The target was a DUF6578 domain-containing protein from Curtobacterium, possibly a single domain of the full protein. Its binding site spanned helices, strands and loops, and combined a group of aromatic side chains with several charged ones. The binder was a three-helix miniprotein of 63 residues.

Target sequence: MAEADDLMKVWVPRWYLEDAGLEFAKGQNVSWLVLPANAEWYKDMLGADAPTWEIDSVASDSSKMVPISGAIGDIWAIAPKFSENPVRSAVDRWPSGASAQRLDDTSNIQNLDISIHVTGFVVEVEIDS

Starting binder sequence: MTYDEEIEELEELGKKIKDPRLAKRLAKVIRKIKKNKDDKKREEIIEEYQFVIFRVIKELEEQ

Modelled complex:
Amino acid sequence: MAEADDLMKVWVPRWYLEDAGLEFAKGQNVSWLVLPANAEWYKDMLGADAPTWEIDSVASDSSKMVPISGAIGDIWAIAPKFSENPVRSAVDRWPSGASAQRLDDTSNIQNLDISIHVTGFVVEVEIDS
Amino acid sequence: MTYDEEIEELEELGKKIKDPRLAKRLAKVIRKIKKNKDDKKREEIIEEYQFVIFRVIKELEEQ
Repeated sequence: MAEADDLMKVWVPRWYLEDAGLEFAKGQNVSWLVLPANAEWYKDMLGADAPTWEIDSVASDSSKMVPISGAIGDIWAIAPKFSENPVRSAVDRWPSGASAQRLDDTSNIQNLDISIHVTGFVVEVEIDS
Repeated sequence: MTYDEEIEELEELGKKIKDPRLAKRLAKVIRKIKKNKDDKKREEIIEEYQFVIFRVIKELEEQ
């Protein structure tokens, strides 16, 4: 039986770790609420590696949340490369790429070489059957 | 140098948001920017919270 594992790539914004007091590590079992991710923003940032789910960090409608449960695989700290868009506002930065660094856990992210540029994480979750 | 124009724009976006959860998160971003007087730190906050700003702009475009 060839099986695709049920592996989900979930975006977790850095500020959400701070607000929720969230820390997580490879191998940890988690139970999260997630939503489908906006593919354009993530795709312009990460291309084929883009997450297709995001943790419920800004959701306004709990009926669209999907509960997931599973073990954390790889964790990638993401530092986007933003570019100016003269048709958009002075505050709107759009990603055109990113640097990524793999972590074993999200403790001590302030010690990463790219720490001040990290805006979030792509977290692989192997979904329980 | 200051980010007064950027702060005013964010405040104007906040007045247009109908979703109270998204509005509250944007208000947190604005407060964090205002608390820091250093332009470099202000730019870092704007970039760090681009996901929130992106969601705000997209929400306003879709109504």

All structures and outcomes described here were computed from a structural model and, although plausible, remain unmeasured. Each mutant was made from and compared with the best design so far, called the parent.

## Mutant 1: L22M

L22M left predicted binding about as good as before. Leucine and methionine at this helix 2 position both lay against target V58, suggesting that either hydrophobic side chain could serve. The parent was retained.

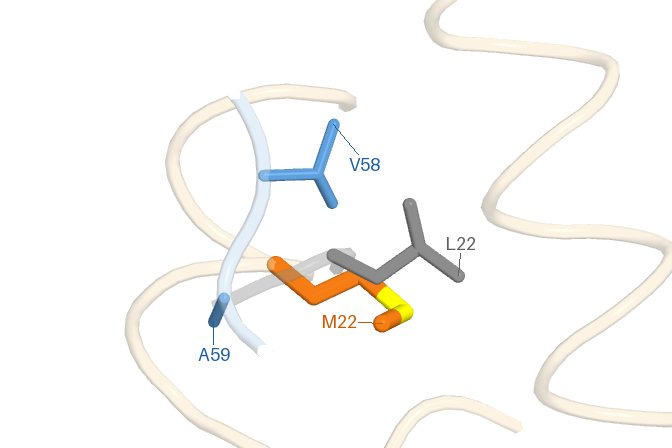
L22M beside target V58 and A59, with the old side chain gray, the new one orange and target residues blue. Each close-up shows one of several predicted models, with close polar atoms joined by dashes; the description keeps to bonds found in a majority of the models.

## Mutant 2: E43Q/Q50W/F51Y/F54L

All told, E43Q/Q50W/F51Y/F54L was predicted to bind much like the parent, which was kept. On helix 3, Q43 gave up a salt bridge to target R93, and W50 traded backbone hydrogen bonds for broader packing around target F82 and W94. Y51 added hydrogen bonds to target Y42 and E54, while L54 still met target W41 and W94. The binder shifted, separating its K28 from target D19 and its Y49 from target W15. Gains and losses may have cancelled.

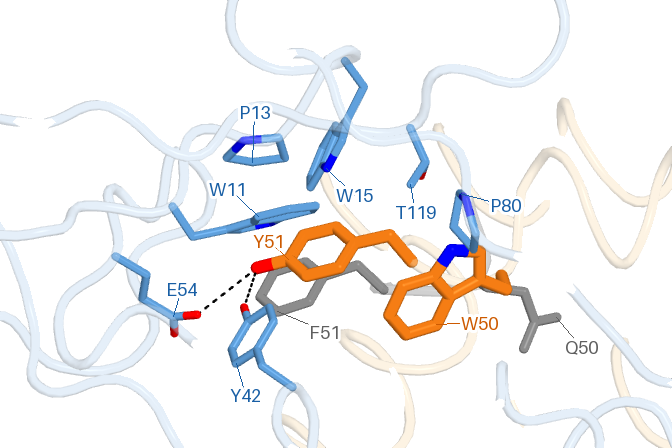
Q50W and F51Y among target W11, Y42, E54, P80 and T119.

## Mutant 3: E44D

The computed affinity of E44D came out about even with the parent's, and it was set aside. E44 on helix 3 had only grazed target I116, so the shorter aspartate apparently had little to lose.

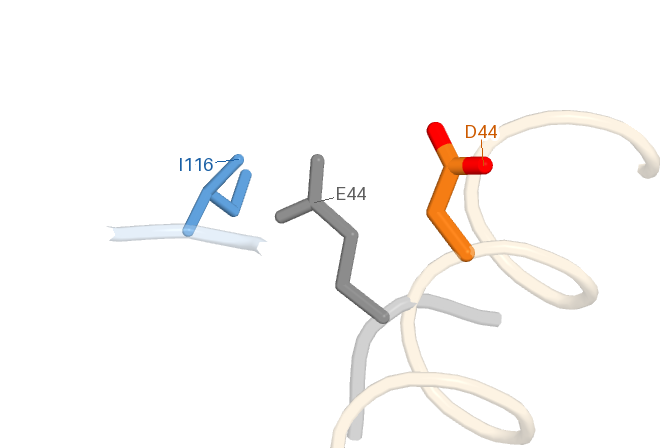
E44D near target I116.

## Mutant 4: E9D

Of the parent and E9D, neither was predicted to bind better, so E9 stayed. Shortening this helix 1 residue removed a hydrogen bond to target S89 and packing against target V91, implying that these contacts contributed little.

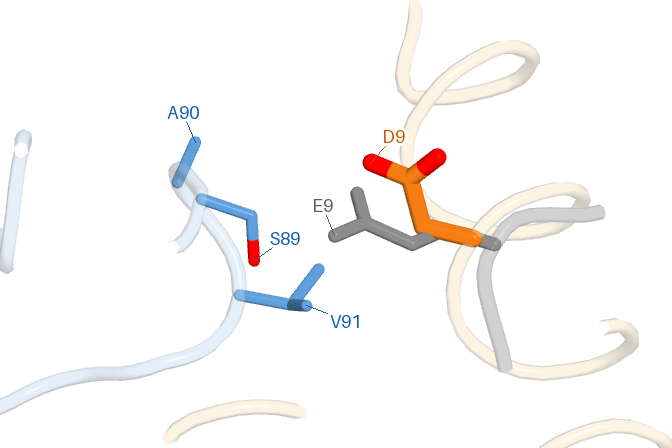
E9D beside target S89, A90 and V91.

## Mutant 5: R21Y

The modelled effect of R21Y was neutral, and the parent stood. On helix 2, arginine had hydrogen-bonded to the backbone of target A59, whereas tyrosine reached target D61. One loop contact seemingly replaced another.

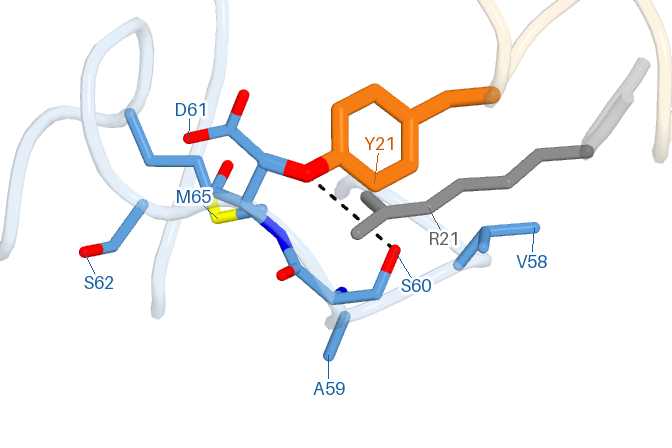
R21Y alongside target V58, A59, S60 and D61.

## Mutant 6: E43D/E47G/F54I/I57N

E43D/E47G/F54I/I57N left a weaker predicted binder and was dropped. These helix 3 positions had engaged target R93, F82, W94 and D92, respectively. The mutant could not be placed reliably, so its contacts were unknown, although glycine may have destabilized the helix.

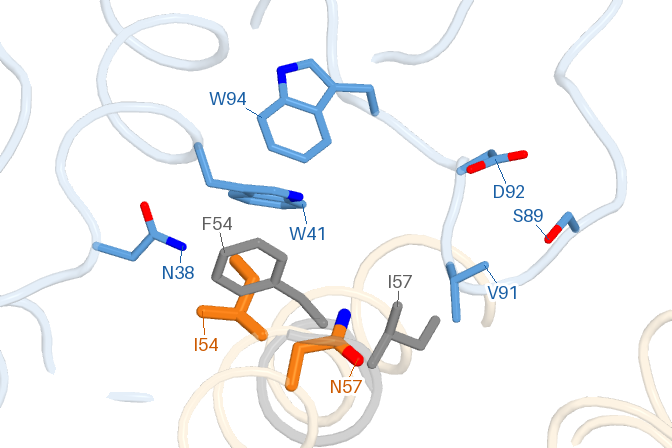
F54I and I57N with target N38, W41, D92 and W94.

## Mutant 7: F51Q

Overall, F51Q was predicted to bind more strongly, and it became the parent. On helix 3, phenylalanine had pressed against target W11, P13, Y42 and E54, whereas glutamine touched the area only lightly. Binder E48 also left the like charge of target E18 and settled against target W15. That adjustment, or a better fit of a slim, neutral amide to partly polar surroundings, may explain the gain.

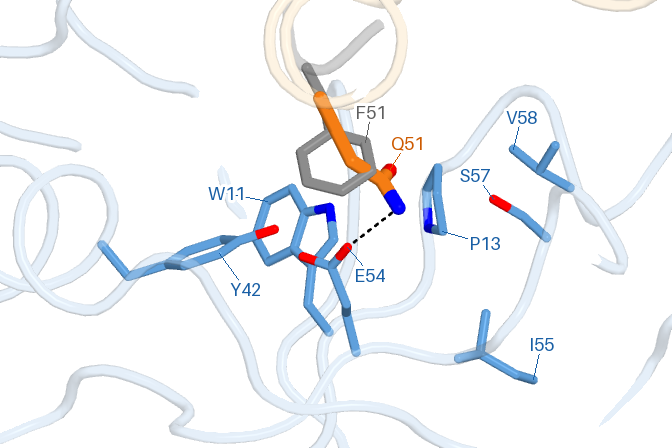
F51Q among target W11, P13, Y42 and E54.

## Mutant 8: E48D/Q50E/V52A/F54R

The predicted affinity of E48D/Q50E/V52A/F54R fell far behind the parent's, and it was discarded. On helix 3, E48 and V52 had covered target W15, Q50 had hydrogen-bonded to the target backbone, and F54 had rested on target W94. No reliable binding geometry emerged. Smaller side chains and new charges may both have suited this aromatic surface poorly.

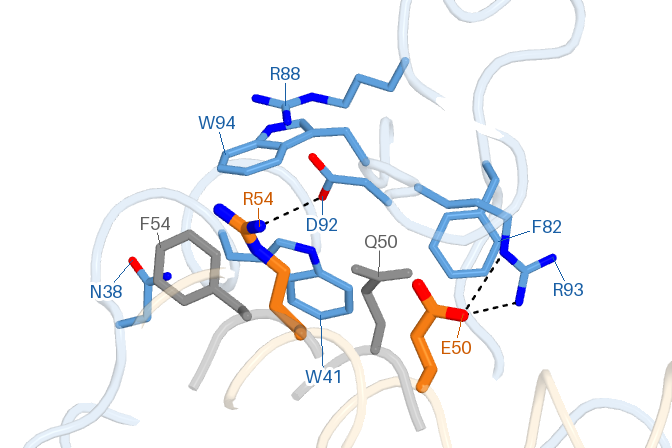
Q50E and F54R with target W41, F82, R93 and W94.

## Mutant 9: V29F

Between the parent and V29F, the prediction favored neither, and valine stayed. Neither side chain at this helix 2 position made a lasting target contact.

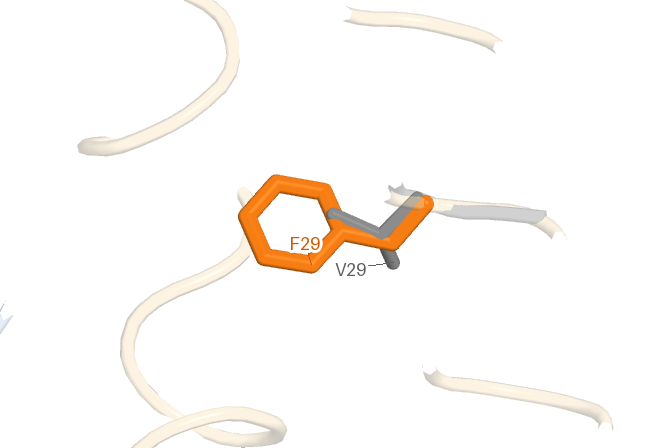
V29F, with no target residue near enough to draw.

## Mutant 10: E6A/R25L/F54H/K58E

The computed effect of E6A/R25L/F54H/K58E was favorable, and all four substitutions were carried forward. A6 on helix 1 and L25 on helix 2 gave up salt bridges to target R93 and D19, respectively, though leucine kept contact with target W15. On helix 3, H54 lay against target W41 and W94, and E58 brushed target N38. Binder Q51 gained a hydrogen bond to target W11. Histidine's small polar ring plausibly suited the tryptophans and their polar neighbors, but no substitution could be credited alone.

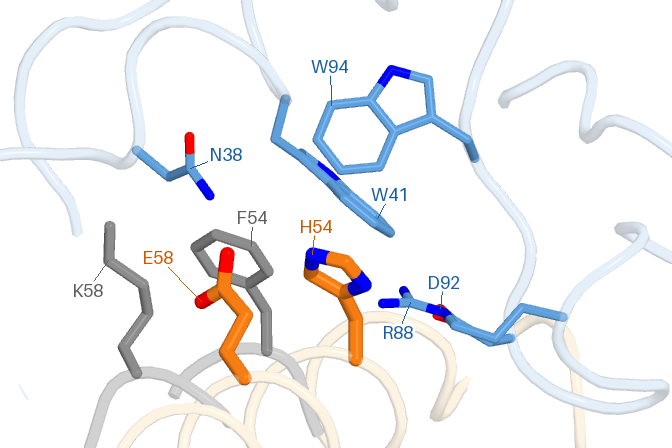
F54H and K58E near target N38, W41, D92 and W94.

## Mutant 11: R21K/Y49S/Q51E/R55K

R21K/Y49S/Q51E/R55K left predicted binding far weaker and was rejected. K21 lost the backbone hydrogen bond to target A59. On helix 3, S49 and the unchanged E48 both lost their contacts with target W15, and E51 kept a hydrogen bond to target W11 but not Y42. A new salt bridge from K55 to target E54 evidently did not compensate.

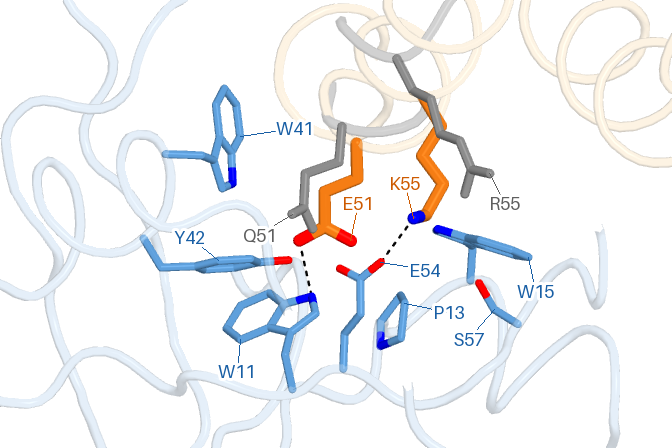
Q51E and R55K among target W11, P13, Y42 and E54.

## Mutant 12: E48N/Y49F/H54Y/E58K

Taken together, E48N/Y49F/H54Y/E58K was expected to bind more weakly, so the parent remained. F49 and Y54 preserved packing against the target tryptophans. However, N48 lost close packing and a backbone hydrogen bond at target W15, K58 left target N38, and binder Q51 lost its hydrogen bond to target W11. Aromatic packing alone appeared insufficient.

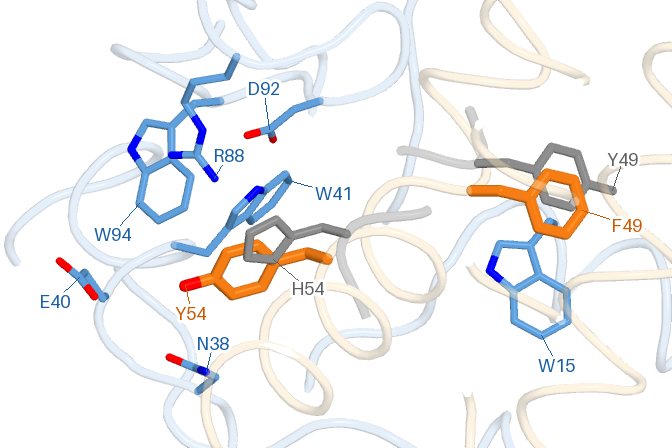
H54Y and Y49F with target W15, W41 and W94.

## Mutant 13: I57V

The modelled affinity of I57V was roughly level with the parent's, and isoleucine was kept. The smaller valine, late in helix 3, no longer reached target D92, suggesting that this contact was dispensable.

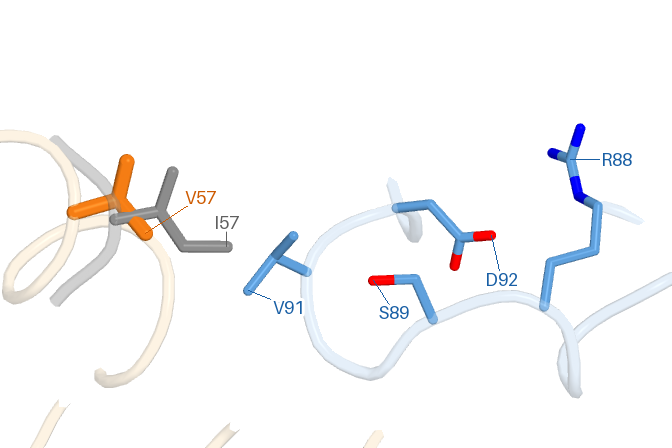
I57V near target R88 and D92.

## Mutant 14: K28F

Of the parent and K28F, the better predicted binder was the parent, which was retained. K28 on helix 2 had formed a salt bridge with target D19, while phenylalanine found no stable partner. Losing the charge pair was the likely cause.

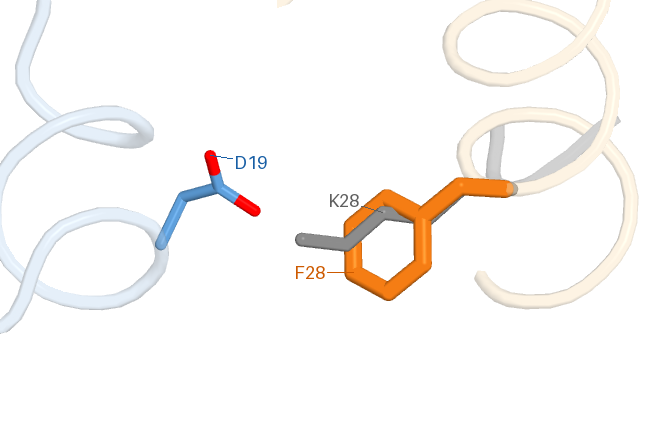
K28F opposite target D19.

## Mutant 15: I46F

The predicted effect of I46F was favorable, making this mutant the parent. On helix 3, isoleucine had skimmed target R93, and phenylalanine touched target V91 just as lightly. These contacts did not explain the gain.

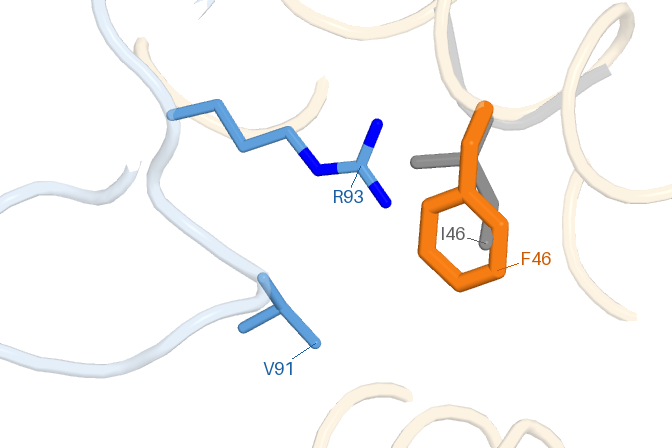
I46F beside target V91 and R93.

## Mutant 16: A6I/R21K/Y49G/Q51E

A6I/R21K/Y49G/Q51E left a far weaker predicted binder and was not kept. I6 packed against target V91, and K21 took over the salt bridge to target D19 from binder K28. G49 lost contact with target W15, and binder E48 lost its hydrogen bond there. E51 kept its hydrogen bonds but put a negative charge near target E54. Repulsion, lost packing and a more flexible helix could each have contributed.

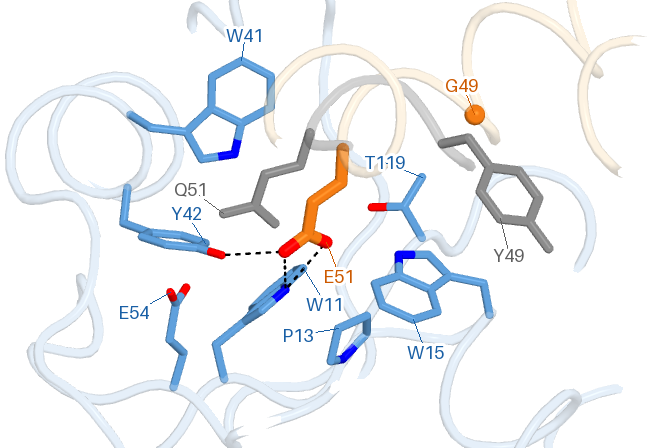
Q51E and Y49G among target W11, W15, Y42 and E54.

## Mutant 17: Q50W

All told, Q50W was predicted to bind far more weakly, and glutamine stayed. Tryptophan reached target W41, P95 and T119 but forfeited the hydrogen bond to the backbone of target V91. It had been tolerated in mutant 2, amid different neighbors and with the binder shifted, so its cost probably depended on context.

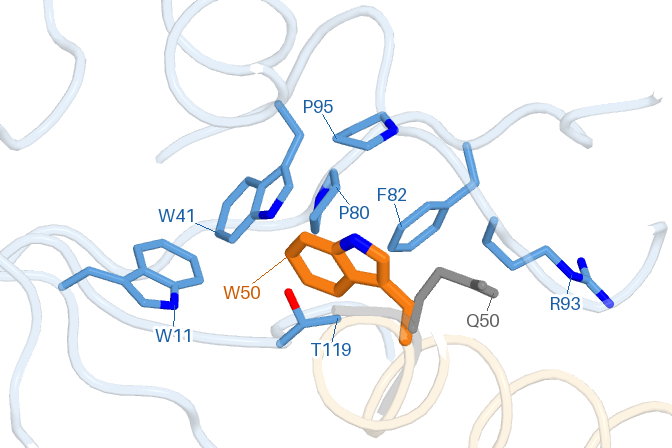
Q50W among target W41, F82, R93, P95 and T119.

## The final design and the target's preferences

The best design carried E6A/R25L/I46F/F51Q/F54H/K58E. It was predicted to bind far better than the starting binder, through a confidently modelled interface.

Final binder sequence: MTYDEAIEELEELGKKIKDPRLAKLLAKVIRKIKKNKDDKKREEIFEEYQQVIHRVIEELEEQ

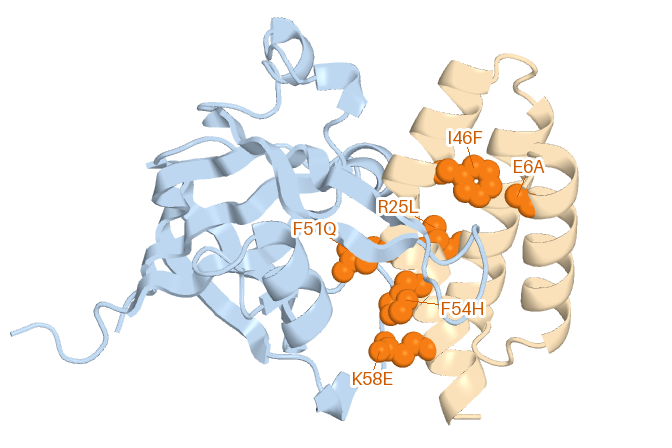
The final complex, with the target pale blue, the binder pale orange and the substituted side chains as orange spheres.

The predictions favored an interface carried by binder helix 3, with neutral polar side chains at its center. Q50 hydrogen-bonded to the backbone of target V91, Q51 to target W11 and Y42, and H54 to target D92 while packing against target W41 and W94. Binder L25, E48, Y49 and V52 supplied side chains large enough to cover target W15, and K28 supplied a positive charge for target D19. Phenylalanine was preferred at binder position 46 for unclear reasons, while A6, L25, H54 and E58 were supported only as a group.

The predictions argued against removing the charge of K28 or placing tryptophan at position 50 on its own. Combinations that put glutamate at binder position 50 or 51, or cut back Y49, fared especially poorly, though individual effects were not isolated. The single substitutions tried at binder positions 9, 21, 22, 29, 44 and 57 made little predicted difference.